Biochemist: The target is a bacterial acylphosphatase, with this sequence: MERKRIHARVHGRVQRVAFREYTRREAMRLGLSGWVRNLPDGTVEVQCEGAADNVDLLLAWLSIGSPLSRVTHVEYNETLLQGKTDDPFVIWYAS

The starting design is a 63-residue minibinder: QKEKELEELYKKYIRKIVRLIKSYRKESKNGSSSVQTKEQQKKIQKEAQKYKDELEKKEKELQ

Co-folded model of the target and the binder:
């Protein structure tokens, strides 16, 4: 199974709309590792890795976002991986 | 069941968005990505907004 990692920055009305919690739920449903955090500029930063097809599903989900969010665009880059990780997906609380 | 209808609506749009992402990944190997990236983002967000609009309509029908 091909594996990859994405690192994404989500723009729009994406803070204070439960975006991080919904991202964690979706990542867990897809069996992905990684993290999500709010950034001071109002964006949300996400890193995830796992099966390439499931990473693509999460990336697509980021364009929709949580119910109360309004995503304007998602910037991302991706890297192919060879190893495995069983780490859970977490919310990172950075200030 | 109503849960199945909401799931099918989500799958419809997620599949469209994944197809766009995969198509755009293929294109980025061969050209200027900055202009295509903005157009790509707009097309993806158009599909995401369609999903949210249809979801809102369907949820009102279920009340």
């Amino acid at each position: 199974m091909e594996r990859k990692r994405i690192h994404a920055r989500v723009h729009g009305r994406v803070q204070r709309v439960a975006f991080r919690e919904y991202t964690r739920r979706e990542a867990m449903r897809l069996g992905l590792s990684g993290w999500v955090r709010n950034l001071p500029d109002g964006t949300v930063e996400v890193q995830c890795e796992g099966a390439a097809d499931n990473v693509d599903l999460l990336l697509a989900w980021l364009s929709i976002g949580s119910p109360l969010s309004r995503v304007t665009h998602v910037e991302y880059n991706e890297t192919l991986l060879q190893g495995k990780t069983d780490d859970p997906f977490v919310i990172w609380y950075a200030s | 069941q109503k849960e199945k209808e909401l799931e099918e609506l989500y799958k419809k749009y997620i599949r469209k968005i994944v197809r766009l992402i995969k198509s755009y990944r293929k294109e980025s190997k061969n050209g200027s990505s900055s202009v295509q990236t903005k157009e790509q983002q707009k097309k993806i967000q158009k599909e995401a907004q369609k999903y949210k609009d249809e979801l809102e309509k369907k949820e009102k029908e279920l009340q």

Where does it sit?

Structural biologist: Its two helices cover a target helix bearing L57, A60, W61 and I64, the following loop, and the strand from V71 to E78. Every structure and effect on binding here is a computational prediction, not a measurement.

Biochemist: In the first trial, is V35T likely to strengthen binding?

Structural biologist: No, it is probably neutral. Neither valine nor threonine at this binder loop position makes steady contact with the target. The starting sequence remains our working design.

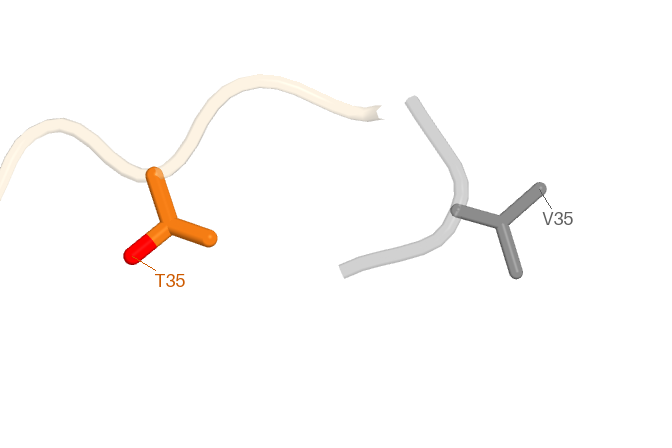
V35T, with the old side chain gray and the new one orange; target residues, blue in close-ups, are too distant to appear here. Dashes in these pictures mark polar contacts in a single prediction; a bond that most other predictions lack is treated as absent in the text.

Biochemist: If we introduce Y10R/V18I/Q45R, should we expect improvement?

Structural biologist: No, expect no meaningful difference. In binder helix 1, R10 forms a salt bridge with target E26, but loses tyrosine's packing against W61 and approaches positively charged R29. I18 reaches target A60 as well as L57. In helix 2, R45 hydrogen-bonds to the target's T72 backbone but leaves V71. Gains and losses may cancel.

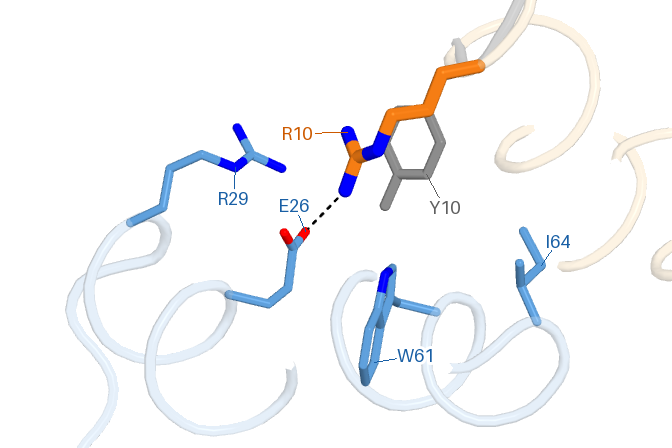
Y10R with target E26, R29, W61 and I64.

Biochemist: Is the K52R variant going to bind worse?

Structural biologist: No, about equally, by prediction. The helix 2 lysine hydrogen-bonds to the target backbone at I64, S66 and S69. Arginine keeps only the I64 bond and lies against target R70, a like charge. A new bond from binder Q45 to the target's S63 backbone may compensate.

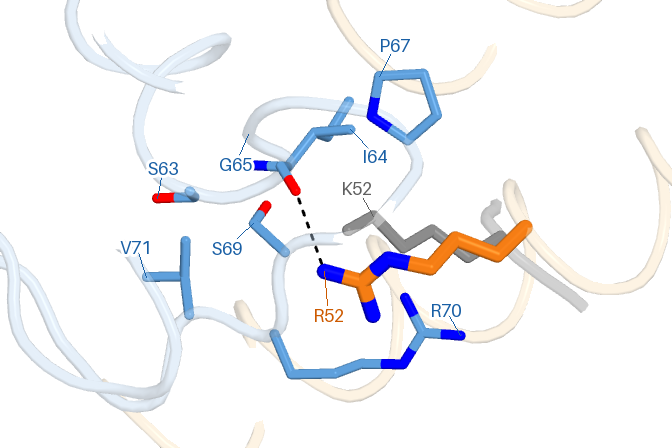
K52R with target I64, S69 and R70.

Biochemist: Does I17V/A48M/K52M weaken or strengthen the association?

Structural biologist: It is predicted to weaken it greatly. All three original residues touch target I64. The variant cannot be placed reliably, so its contacts are unknown. Methionine cannot make lysine's hydrogen bonds and might crowd position 48, but no single change can be blamed.

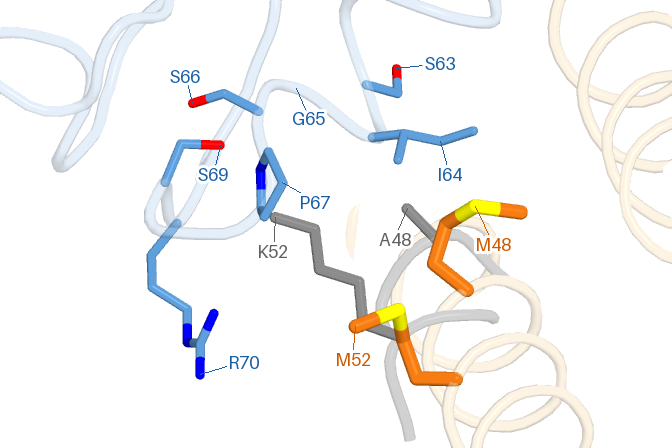
K52M and A48M with target S63, I64, S66 and S69.

Biochemist: I only have budget for variants that improve binding. Does I14M/V18I/K52Y qualify?

Structural biologist: It doesn't; predicted binding goes down. M14 adds contact with target I64, and I18 with A60. Y52 bonds to the target backbone at I64 and V71, giving up S66 and S69, while binder A48 leaves I64. The added packing may not repay those losses, though the changes are not separated.

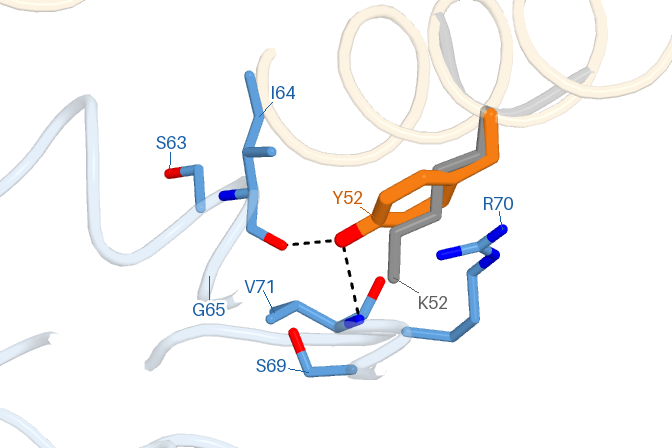
K52Y with target I64, S69, R70 and V71.

Biochemist: Is Q41L likely to strengthen binding?

Structural biologist: No, it probably weakens it. Q41, in helix 2, rests against target H73 and hydrogen-bonds to the V74 backbone. Leucine touches target Y76 instead. Exposed strand backbone offers polar groups that a hydrocarbon side chain cannot satisfy, which may explain the decline.

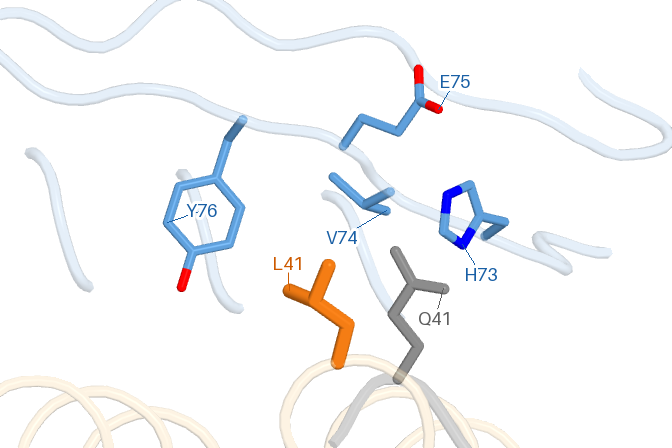
Q41L with target H73, V74 and Y76.

Biochemist: Should we expect I21F to improve the binder?

Structural biologist: No, expect much the same binding. Phenylalanine keeps this helix 1 position's contacts with target L59 and A60 and extends to Y76. The patch seems to accept a larger hydrophobic group without rewarding it.

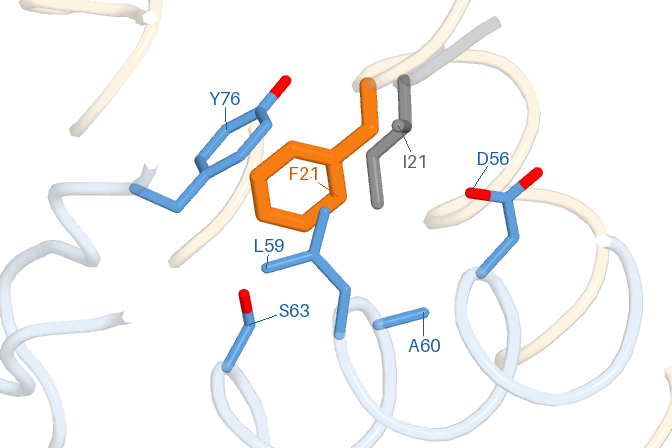
I21F with target L59, A60 and Y76.

Biochemist: Is R25V/Y51F/K52R going to bind worse?

Structural biologist: Yes, far worse in the prediction. Valine removes helix 1's salt bridges from R25 to target D56 and E78. F51 still meets target I64, but R52 only grazes it and makes none of lysine's backbone bonds. K52R alone is neutral, so the other changes or the combination presumably matter.

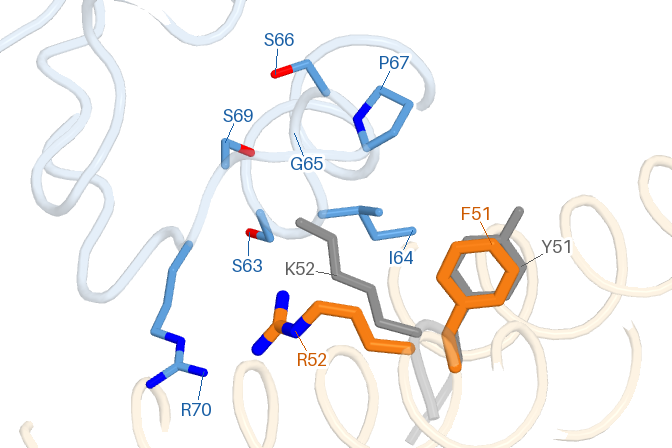
K52R and Y51F with target I64, S66 and S69.

Biochemist: Does Y10F/I21V/R25Y qualify for my budget?

Structural biologist: It doesn't; computed binding falls sharply. F10 keeps target W61 but lacks the hydroxyl that bonds to E26. The smaller V21 holds target L59 and loses A60. Y25 trades its salt bridges for packing against target Y76 and E78. Together these losses seem to outweigh a new bridge from binder K22 to target D56.

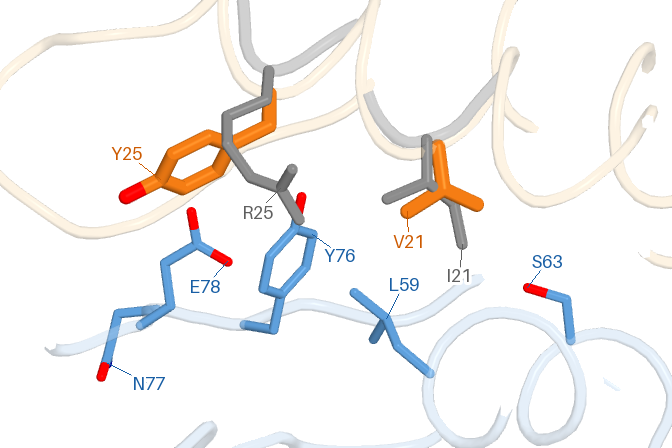
R25Y and I21V with target L59, Y76 and E78.

Biochemist: Does Y10E weaken or strengthen the association?

Structural biologist: Neither, as modelled. Glutamate gives up the bond to target E26, hydrogen-bonds to W61 instead and touches I64. The binder apparently does not need an aromatic ring here.

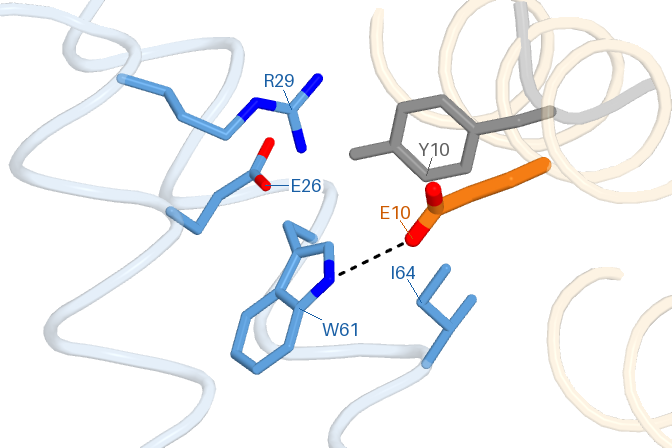
Y10E with target E26, W61 and I64.

Biochemist: Is Y51R likely to strengthen binding?

Structural biologist: No, it probably weakens it. The helix 2 tyrosine lies against target I64, whereas arginine finds no steady partner, and binder A48 also loses I64. A ring plausibly covers that hydrophobic side chain better than a flexible, charged group does.

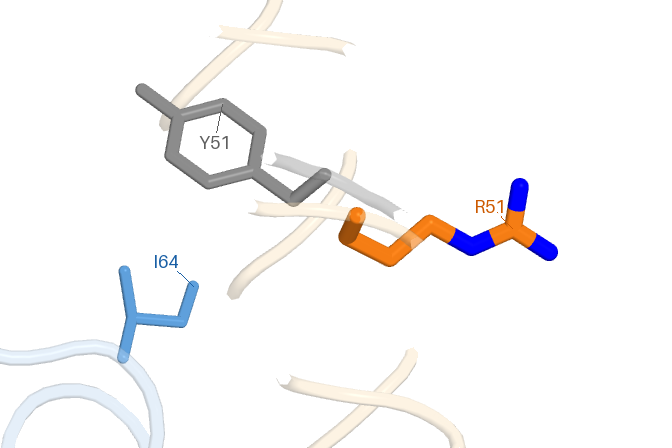
Y51R with target I64.

Biochemist: If we introduce Y10K, should we expect improvement?

Structural biologist: No, expect no real difference. Lysine replaces the hydrogen bond to target E26 with a salt bridge, but leaves W61 and sits near R29. Repulsion and lost packing may offset the attraction.

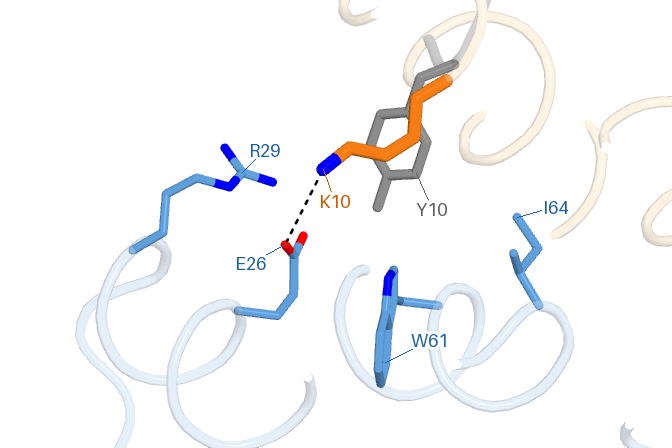
Y10K with target E26, R29 and W61.

Biochemist: Is Q41M going to bind worse?

Structural biologist: Yes, it is predicted to be much worse. Methionine touches target H73 and Y76 but loses the V74 backbone bond, and binder A48 and Y51 both come off target I64. As with leucine, packing seems a poor substitute for glutamine's hydrogen bond.

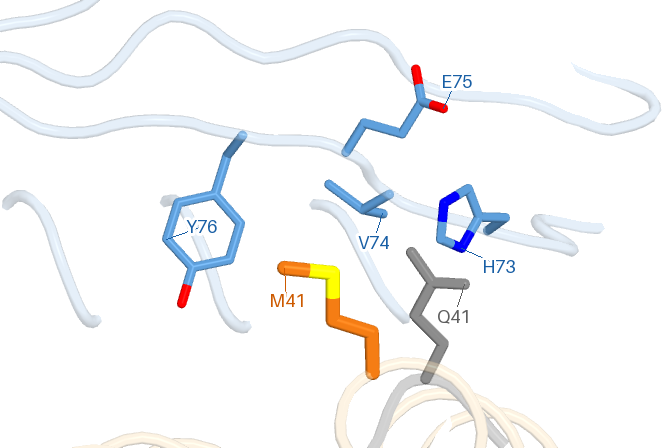
Q41M with target H73, V74 and Y76.

Biochemist: Does R25N weaken or strengthen the association?

Structural biologist: It is expected to do neither. Asparagine loses the salt bridges to target D56 and E78, but escapes the like charge of K4 and hydrogen-bonds to Y76. Binder K22 picks up target D56. Arginine's bridges therefore look replaceable, at least when other polar contacts form.

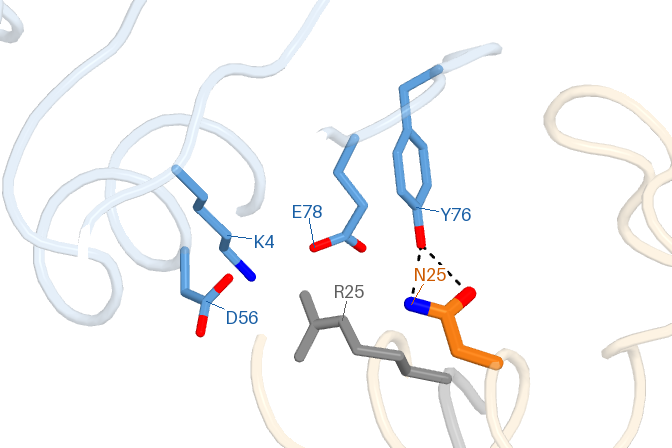
R25N with target K4, D56, Y76 and E78.

Biochemist: On the same budget, does I14F qualify?

Structural biologist: It doesn't; predicted binding drops steeply. Phenylalanine keeps this helix 1 position's contacts with target A60 and W61 and adds L57, so the contacts don't explain the drop. The rigid ring may simply fit poorly against the target helix.

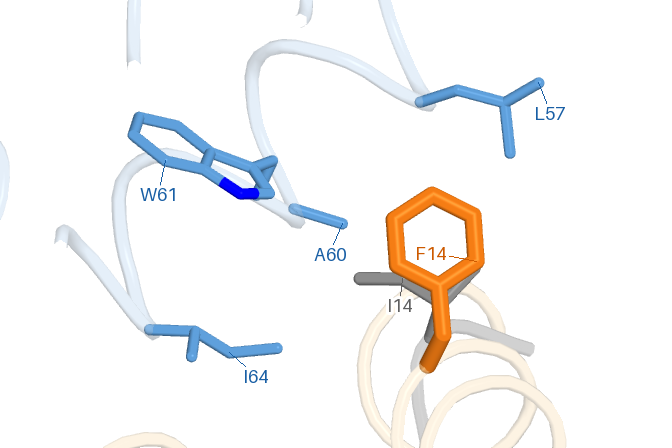
I14F with target L57, A60 and W61.

Biochemist: Is Q49N likely to strengthen binding?

Structural biologist: No, it is probably neutral. The shorter amide in helix 2 loses its hydrogen bond to target R70 and only brushes R70 and V71. Binder Q45 gains bonds to the target backbone at S63 and V71, perhaps making up the difference. The working design is still the starting sequence.

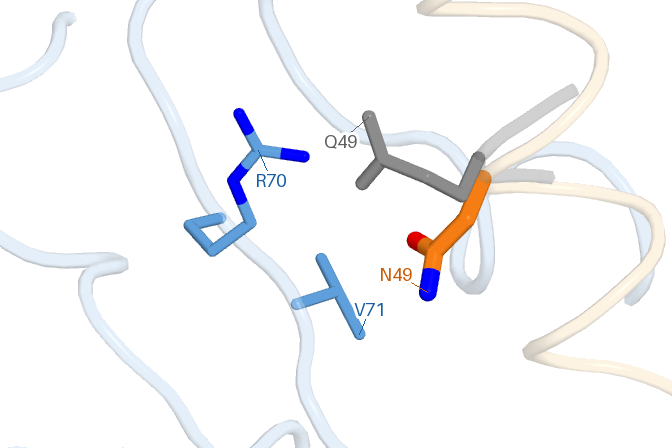
Q49N with target R70 and V71.

Biochemist: If we introduce Y10Q/I21M/Q45S, should we expect improvement?

Structural biologist: Yes, improvement is expected, and all three changes enter the working design. Q10 loses the bond to target E26 and only skims W61 and I64. M21 keeps target L59 and A60 and adds D56. S45 exchanges packing against target V71 and T72 for a hydrogen bond to the V74 backbone, while binder Q41 gains one to the Y76 backbone. Flexible packing and fuller bonding along the strand may both help, but no change can be credited alone.

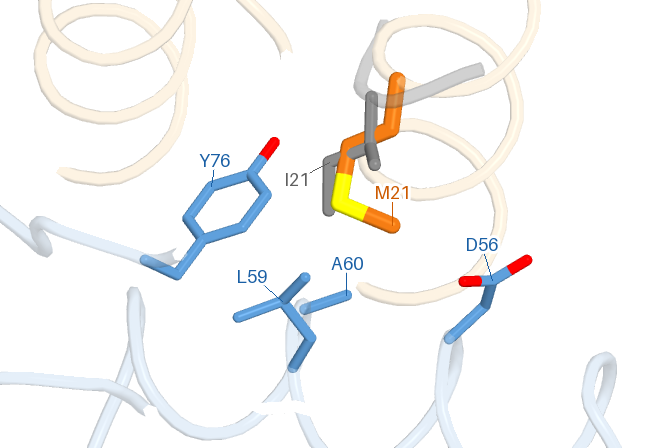
I21M with target D56, L59, A60 and Y76.

Biochemist: With Q36S added to that working design, is it going to bind worse?

Structural biologist: No, better, according to the prediction, so the change is kept. In the binder's loop, Q36 touches and hydrogen-bonds to target Y76, whereas serine has no lasting target contact. The contacts don't account for the gain.

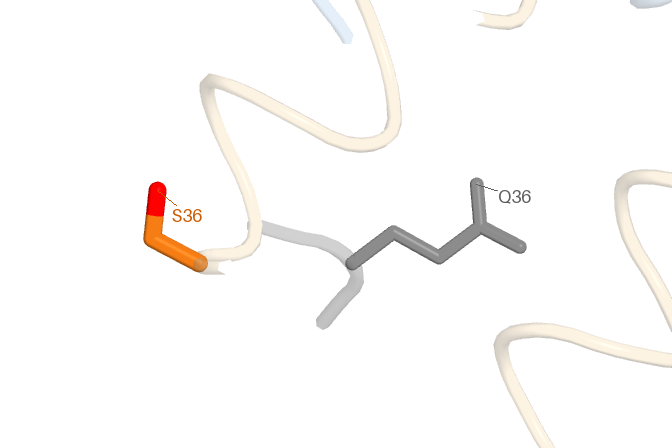
Q36S, with no target residue near enough to be drawn.

Biochemist: Which design comes out best overall?

Structural biologist: The one carrying Y10Q/I21M/Q36S/Q45S, which has a confidently modelled interface and is predicted to bind better than the start: QKEKELEELQKKYIRKIVRLMKSYRKESKNGSSSVSTKEQQKKISKEAQKYKDELEKKEKELQ

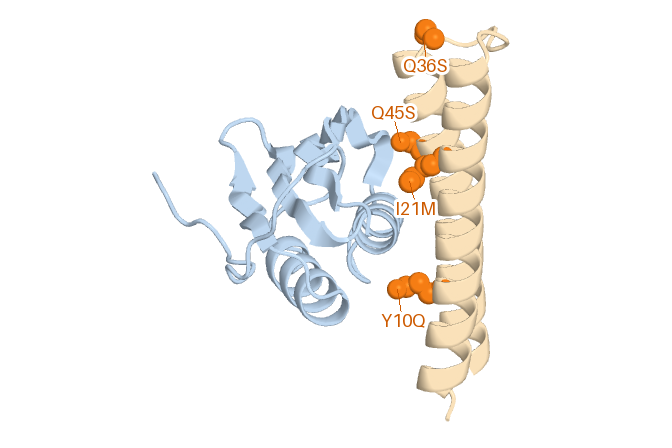
The final complex, with the target pale blue, the binder pale orange and side chains that differ from the start as orange spheres.

Biochemist: So what does this target want from a binder?

Structural biologist: The predictions favor hydrophobic side chains against its helix. Binder I14, I17, V18 and M21 together cover target L57, L59, A60, W61 and I64. Position 21 accepts isoleucine, methionine or phenylalanine, whereas phenylalanine is best avoided at 14. At binder position 51, tyrosine is favored over arginine, although in the final design it is binder L55 that meets I64 from helix 2.

Along the target's strand and loop, they favor polar side chains that reach the backbone: binder Q41 to Y76, S45 to V74, Q49 to T72, and K52 to I64, S66 and S69. Avoid leucine or methionine at 41. Lysine is the safer choice at 52: arginine alone is tolerated, but every combination that replaces the lysine fares worse.

Salt bridges complete the modelled interface, joining binder K22 to target D53, binder R25 to target D56 and E78, and binder D53 and E56 to target R70. Position 25 tolerates asparagine, while combinations placing valine or tyrosine there do badly. Position 10 accepts either charge, and loop position 36 favors serine over glutamine despite losing contact, so touching more of the target does not by itself mean better predicted binding.